# Editing a nanobody against an Actinoplanes carboxypeptidase family protein

The target was a carboxypeptidase family protein from Actinoplanes, possibly a single domain of it.

Target sequence: MARPLTPPTQRAGRVVDTSGRPVPYAIVVIVSGSVPMPEIALRTDADGRFGLRLPPGIFTLRAHGPDGSGDTAVEAGTAGDEIVITITPQTVAEGE

Starting nanobody (VHH), numbered sequentially along the chain: QVQLQESGGGLVQAGGSLRLSCAASGRTDSIDLMGWFRQAPGTEREFVAAIDIEGDIIYYADSVKGRFTISIDKAKNTVYLQMNSLKPEDTAVYYCAAYRFISIGEQTAYWGQGTQVTVSS

This is the structural model for those sequences.
Amino acid sequence: MARPLTPPTQRAGRVVDTSGRPVPYAIVVIVSGSVPMPEIALRTDADGRFGLRLPPGIFTLRAHGPDGSGDTAVEAGTAGDEIVITITPQTVAEGE
Amino acid sequence: QVQLQESGGGLVQAGGSLRLSCAASGRTDSIDLMGWFRQAPGTEREFVAAIDIEGDIIYYADSVKGRFTISIDKAKNTVYLQMNSLKPEDTAVYYCAAYRFISIGEQTAYWGQGTQVTVSS
Repeated sequence: MARPLTPPTQRAGRVVDTSGRPVPYAIVVIVSGSVPMPEIALRTDADGRFGLRLPPGIFTLRAHGPDGSGDTAVEAGTAGDEIVITITPQTVAEGE
Repeated sequence: QVQLQESGGGLVQAGGSLRLSCAASGRTDSIDLMGWFRQAPGTEREFVAAIDIEGDIIYYADSVKGRFTISIDKAKNTVYLQMNSLKPEDTAVYYCAAYRFISIGEQTAYWGQGTQVTVSS
């Protein structure tokens, strides 16, 4: 099949905890980006892996797990490394 | 193919509660996850909460954990968002979303028309 006519570039990713262990069944959302894509929510598989299609641009992704969340910036539009989002525990209520 | 109907929005004082409902109809047998996003004027739509269709896995944005509770009635294909301890910052249009996850990186999303929640101080 020829290149899809208007497709975003496919990117692979994974969600890990601070020890580098995979976080299965996390929800990954796009928080902001060069192109608005508010409709995307993704779910990681049992190995913490996810995939998405991104148009060229810079995007902030956020992963939500059972114990916390994490953000990362992604540059899309060329071949890219695997996206890694690290979830940190939501244990600190801003140091009260 | 899938229609989502939100209800339960309105005006409430800070500290108050509201319960949102979202009923899915149409070809609902392929829905894997339902949830809520919200959008205040001048901002991008942000994730609030989601629940898988079987009710086993629940997700919350950090800003609503402990205050909001999502639940689902599978028989009615209806998701609920109980919103307690509401703050002016919760003011937004709340959108119901439903997802079918086809494969890694491929999904179909359906959206409701939104319901306004206004929290006055």

Every structure and outcome described here was computed, and none rests on a binding measurement.

## Round 1: D32T and F101K

The binder's D32, in CDR1, only grazed target R43, while F101, in CDR3, rested against target L42 and R43. With threonine and lysine in their places, computed binding went down sharply.

The variant could not be placed reliably on the target. Lysine may have been a poor neighbour for the positive R43, and it offered no ring to cover L42, but the two edits could not be judged separately. The starting design remained the baseline, the best design so far on which each round was built.

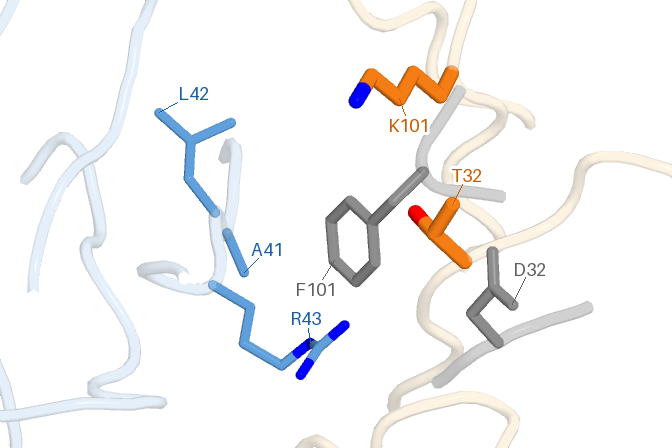
F101K and D32T beside target A41, L42 and R43, with old side chains in gray, new ones in orange and target residues in blue. Dashes in these pictures mark polar contacts in a single prediction; the text counts only contacts that most of the models share.

## Round 2: I104L and Q107L

Two CDR3 residues became leucine: I104, which lay against target F50, and Q107, which brushed target I40, A41 and L42. Computed binding went down by a large margin, and both edits were dropped.

No dependable pose emerged. Leucine branches differently from isoleucine and lacks glutamine's hydrogen-bonding amide, so either shape or polarity could have been responsible.

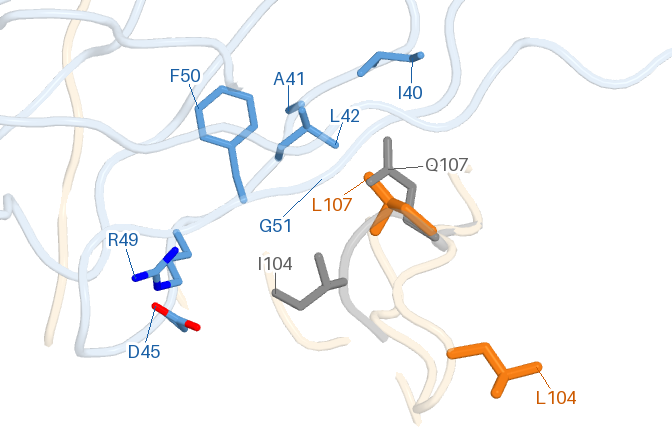
I104L and Q107L, overlaid on the earlier design's pose, near target I40 to L42, D45 and R49 to G51.

## Round 3: D52G and Y99D

In the binder's CDR2, D52 had no lasting contact with the target. Y99, in CDR3, hydrogen-bonded to the backbone of target E39 and leaned on A41. Changing them to glycine and aspartate sent computed binding far down, and the baseline stood.

The model found no convincing arrangement. Aspartate was probably too short to replace the tyrosine and could have been repelled by E39, though D52G may also have contributed.

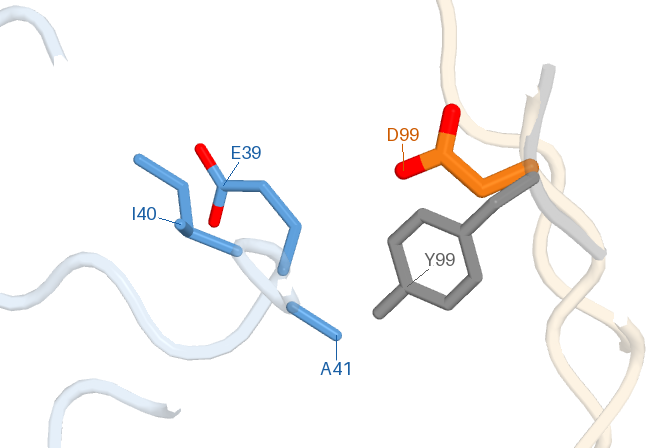
Y99D, overlaid on the earlier design's pose, with target E39, I40 and A41.

## Round 4: D32E

This edit lengthened the binder's D32, which made only glancing contact with target R43, by one carbon. Computed binding went down, so aspartate stayed.

The pose was too uncertain to read contacts from. Since the charge was preserved, the result suggested that a negative charge alone was not enough at this CDR1 position.

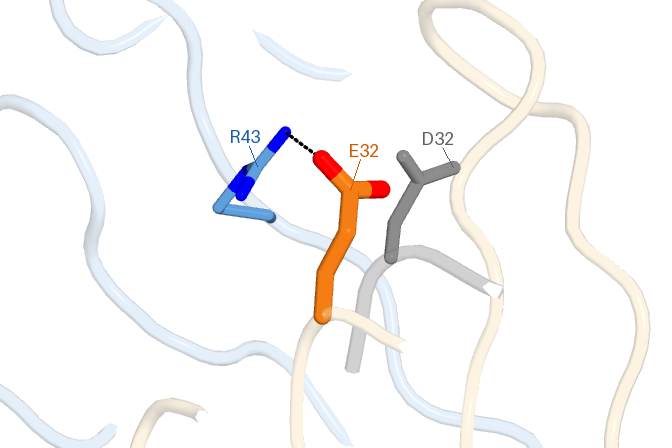
D32E next to target R43.

## Round 5: Y59F and G105A

The binder's Y59, in CDR2, hydrogen-bonded to the backbone of target Y25 and lay along the strand from Y25 to I27. G105, in CDR3, made a backbone-to-backbone hydrogen bond with target G51. Phenylalanine and alanine were substituted, and computed binding went down steeply. Neither was kept.

There was no trustworthy pose. Phenylalanine lacks tyrosine's hydroxyl, so losing the bond to Y25 was a plausible cause, but the added methyl at 105 was not tested alone.

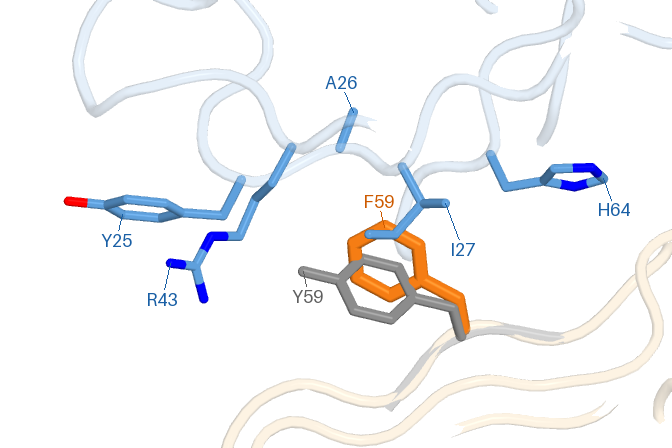
Y59F, overlaid on the earlier design's pose, with target Y25, A26, I27, R43 and H64.

## Round 6: Y59N and Y99N

Asparagine replaced two binder tyrosines, Y59 on the target's Y25 to I27 strand and Y99 beside target E39 and A41. Each had hydrogen-bonded to the target's backbone. The pair took computed binding down and was discarded.

The complex was not modelled with confidence. Asparagine can form hydrogen bonds, but it probably lacked the reach and broad surface of tyrosine at one or both sites.

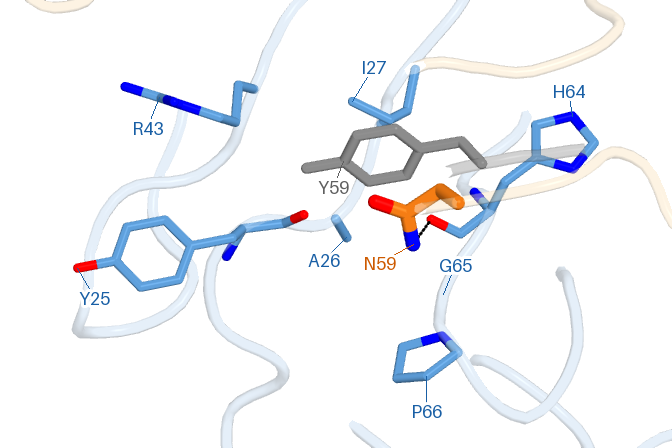
Y59N with target Y25 to I27, R43 and H64 to P66.

## Round 7: Y99R, F101M and A109P

Three CDR3 residues changed together. Y99 had bonded to the backbone of target E39 and touched A41, F101 had covered target L42 and R43, and A109 had only skimmed E39. Computed binding went a long way down, leaving the baseline in place.

No reliable pose resulted. Two rigid rings had become flexible chains, and proline restricted the backbone, so any of the three could have unsettled the loop.

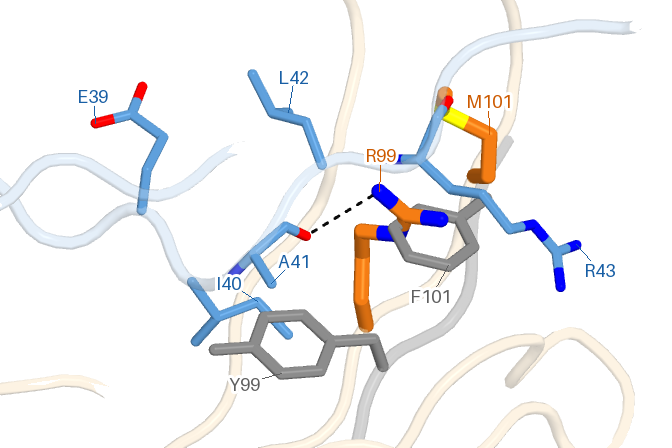
Y99R and F101M along target E39 to R43.

## Round 8: D32W

The binder's D32, at the fringe of target R43, became tryptophan. A large step down in computed binding followed, and the edit was rejected.

An aromatic ring can stack against arginine, but no credible pose appeared to support that here. The extra bulk or the lost charge may have been the problem.

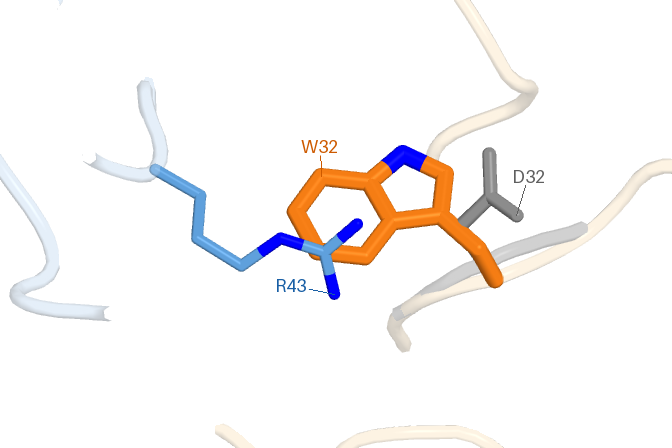
D32W, overlaid on the earlier design's pose, beside target R43.

## Round 9: G105S

Serine replaced the binder's G105, whose backbone had hydrogen-bonded to that of target G51. Computed binding went up strongly, and this variant became the baseline.

S105 sat against G51, and the backbone-to-backbone bond with G51 now came from the binder's I104. Serine probably added a little contact surface while limiting the freedom glycine had allowed, helping CDR3 settle against the target strand. This also made Y59F the likelier culprit in round 5, although alanine need not behave like serine.

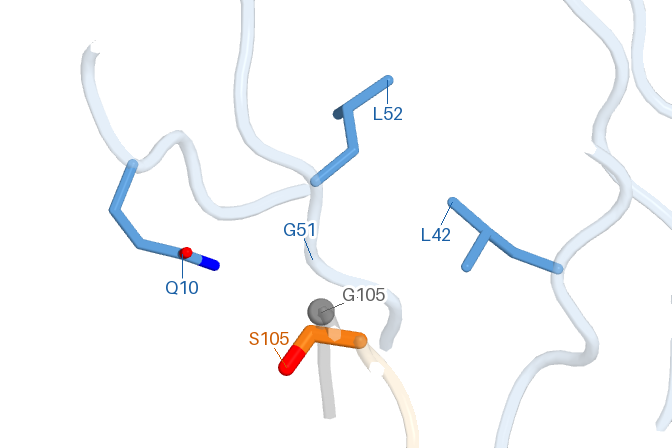
G105S with target Q10, L42, G51 and L52.

## Round 10: I58D and Y99K

The binder's I58, in CDR2, lightly touched target P66, and Y99 still met the target at the E39 backbone and A41. With aspartate and lysine there, computed binding went down heavily. The G105S baseline was retained.

The variant had no well-defined pose. Any attraction between lysine and E39 apparently failed to offset the lost tyrosine, the new charge at 58, or both.

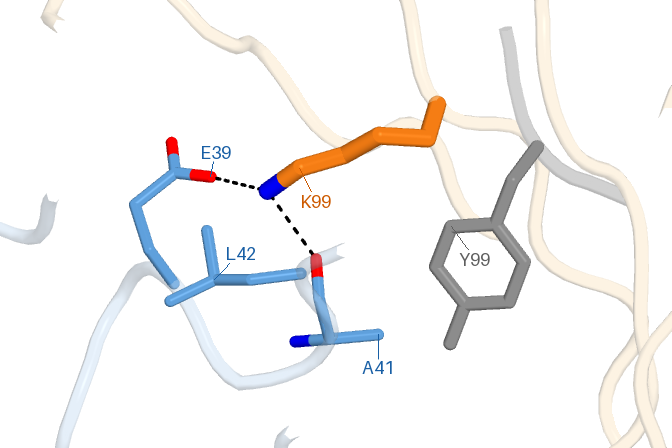
Y99K with target E39, A41 and L42.

## Round 11: D32E

Glutamate was tried at binder position 32 on the G105S background, where aspartate still only grazed target R43. Computed binding went down, and D32 was kept.

This time E32 formed a salt bridge with R43, so the contacts did not explain the loss. The longer chain may have been costly to hold in place, or aspartate may have better supported the shape of CDR1. A new salt bridge was no guarantee of improvement.

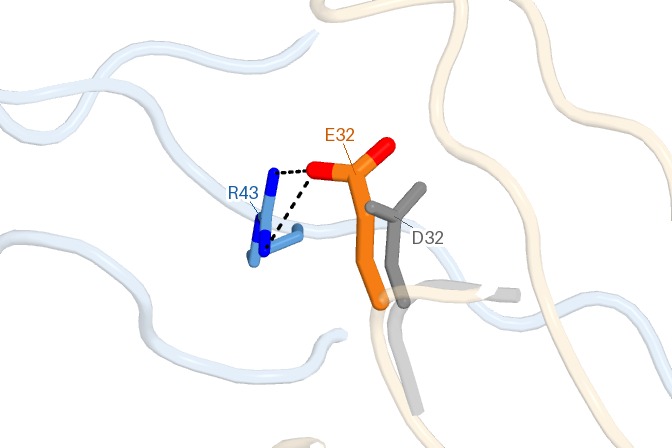
D32E and target R43.

## Round 12: Q107S

The binder's Q107, loosely touching target E39 through L42, was shortened to serine. Computed binding stayed about level, and the baseline did not change.

S107 hydrogen-bonded to the backbone of target A41. Elsewhere, binder F101 gained contact with target I27, while binder Y59 lost contact with target A26. These gains and losses may simply have cancelled.

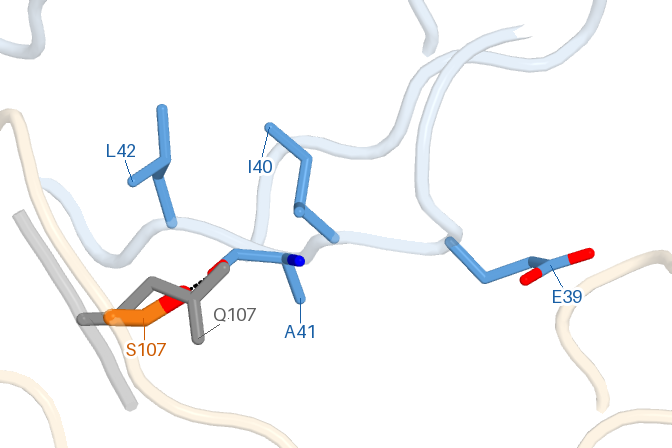
Q107S beside target E39, I40, A41 and L42.

## Round 13: F101L

Leucine took the place of the binder's F101, which lay over target L42 and R43. Computed binding went down markedly, so phenylalanine stayed.

The model no longer settled on a pose. This single edit suggested that hydrophobicity was not sufficient at 101: a flat ring probably covered L42 and the long R43 side chain better than a smaller, branched group. That reading also fitted the lysine and methionine variants.

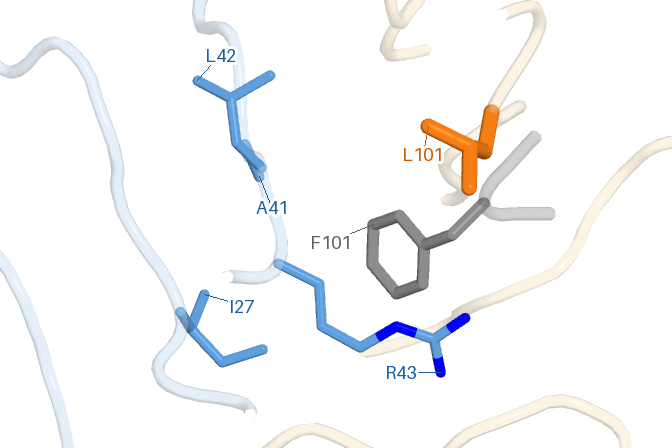
F101L with target I27, A41, L42 and R43.

## Round 14: Y99I, F101Y and Q107Y

All three edits were in CDR3, facing the target's E39 to R43 stretch. Y99 had bonded to the E39 backbone and touched A41, F101 had rested on L42 and R43, and Q107 had brushed E39 to L42. Computed binding was essentially unchanged, and the set was not adopted.

I99 kept only faint contact with A41. Y101 covered A41 to R43 and hydrogen-bonded to the A41 backbone, while Y107 lay on I40 to L42 and bonded to the backbones of both E39 and A41. The binder's framework F37 lost contact with target V29. The new tyrosines appeared to compensate for Y99, suggesting that this stretch could be engaged from more than one CDR3 position.

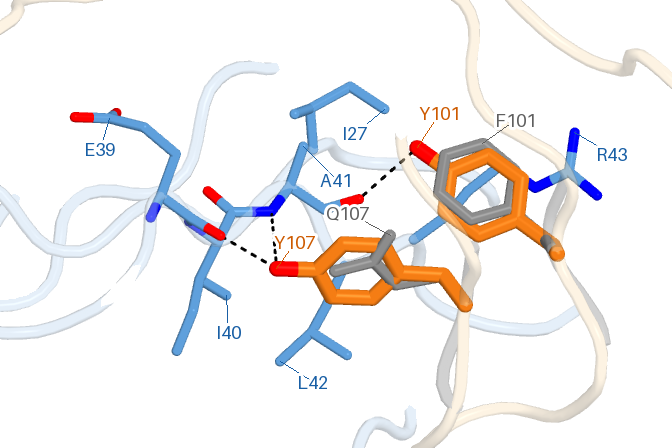
F101Y and Q107Y with target I27 and E39 to R43.

## Round 15: D56G, I104P and Q107S

The binder's D56, in CDR2, had no persistent target contact. I104 touched target D45, R49 and F50 and shared a backbone hydrogen bond with G51, while Q107 skimmed target E39 to L42. The three edits together moved computed binding up, and all entered the baseline.

G56 remained out of steady contact. P104 kept D45 and the G51 bond but gave up R49 and F50, and S107 bonded to the A41 backbone. Binder D52 gained a salt bridge with target R43, and S105 a hydrogen bond to the G51 backbone. As in round 12, F101 reached target I27 and Y59 left A26.

Because Q107S alone had been neutral, the gain probably required at least one of the other edits. Proline may have stiffened CDR3, or glycine may have let CDR2 adjust.

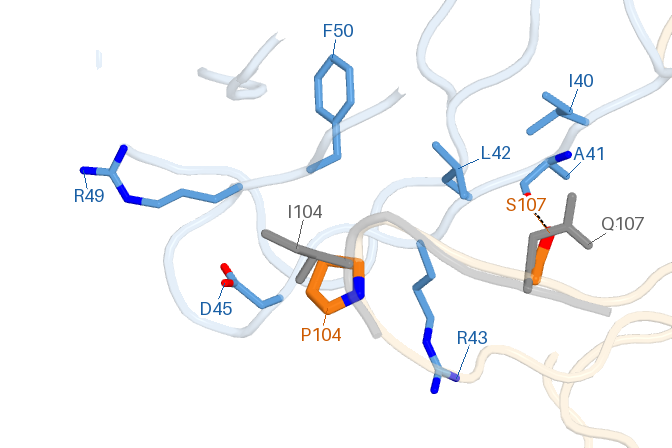
I104P and Q107S with target I40 to R43, D45, R49 and F50.

## Round 16: Y59R and F101T

The binder's Y59 bonded to the backbone of target Y25 and now touched I27, H64 and G65. F101 lay against target I27, L42 and R43. Exchanging them for arginine and threonine drove computed binding far down, and the round 15 baseline held.

The pose shifted. R59 bonded to the backbones of target P24 and Y25 and touched I27, G65 and P66, while T101 hydrogen-bonded to R43. Binder F37 and F47 picked up target A41 and I27, respectively. However, the D52 to R43 salt bridge, the Y99 to E39 bond and the P104 to D45 contact all disappeared. Losing one or both rings probably unseated the binder, at a cost the new bonds could not cover.

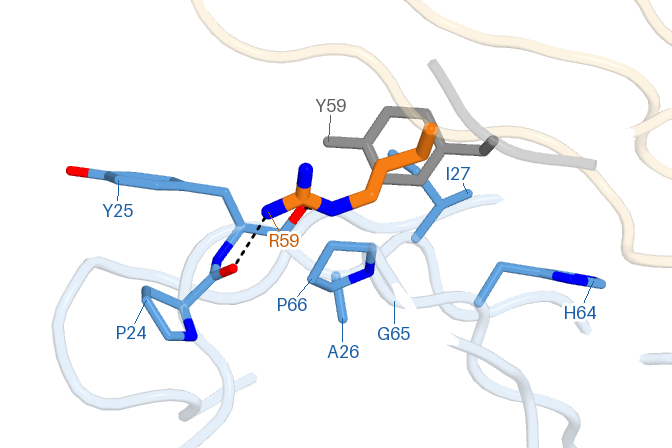
Y59R with target P24 to I27 and H64 to P66.

## Round 17: S30I and G55R

Neither the binder's S30, in CDR1, nor G55, in CDR2, had a stable contact with the target. With isoleucine and arginine installed, computed binding went up, and both edits were carried forward.

I30 made no steady contact either. R55 lay against target Y25, but also brought its positive charge close to target R43. Favourable contact between arginine and the aromatic ring may have outweighed that repulsion, though an indirect effect of I30 could not be excluded.

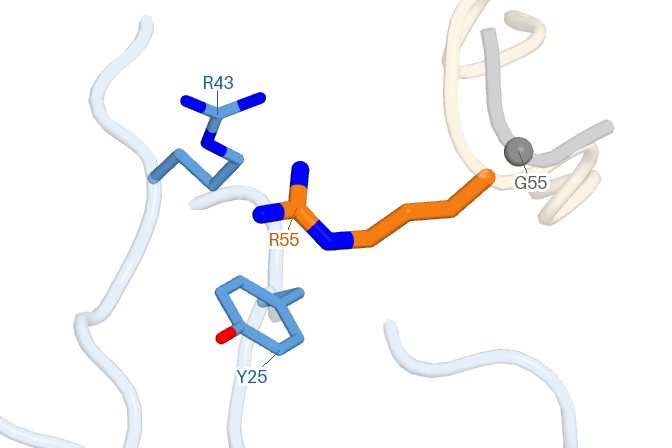
G55R beside target Y25 and R43.

## The resulting design

The round 17 design was the best overall, carrying S30I, G55R, D56G, I104P, G105S and Q107S. Its computed binding was far above that of the starting nanobody, and its interface was modelled with confidence.

Final sequence: QVQLQESGGGLVQAGGSLRLSCAASGRTDIIDLMGWFRQAPGTEREFVAAIDIERGIIYYADSVKGRFTISIDKAKNTVYLQMNSLKPEDTAVYYCAAYRFISPSESTAYWGQGTQVTVSS

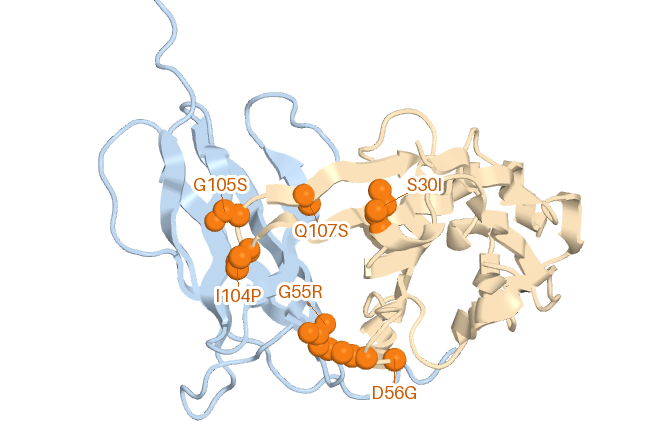
The whole final complex, with the target in pale blue, the binder in pale orange and side chains that differ from the start as orange spheres.

## What this target wants from a binder

The predictions favoured aromatic side chains paired with hydrogen bonds to the target's backbone. Binder position 101 needed a ring over target I27, L42 and R43: phenylalanine, or possibly tyrosine. Tyrosine was preferred at 59, against target Y25 and I27, and at 99, against E39 and A41, although neither was edited alone. Y99 was replaced without loss only when tyrosines arrived at 101 and 107.

Near target G51, the predictions favoured serine at binder position 105, the clearest single gain; in the final model it also hydrogen-bonded to target Q10. P104, S107 and G56 helped as a group, as did R55 and I30. Binder D52 supplied the salt bridge to target R43. The unedited framework completed the interface, with R45 and W111 on target E39, F47 on H64, D62 on S69 and Q90, and K65 on Q90.

The predictions argued against non-aromatic residues at binder position 101, charged or small polar replacements at 59 and 99, and glutamate or tryptophan in place of D32. They favoured keeping the rings seated on the target over trading them for extra polar contacts.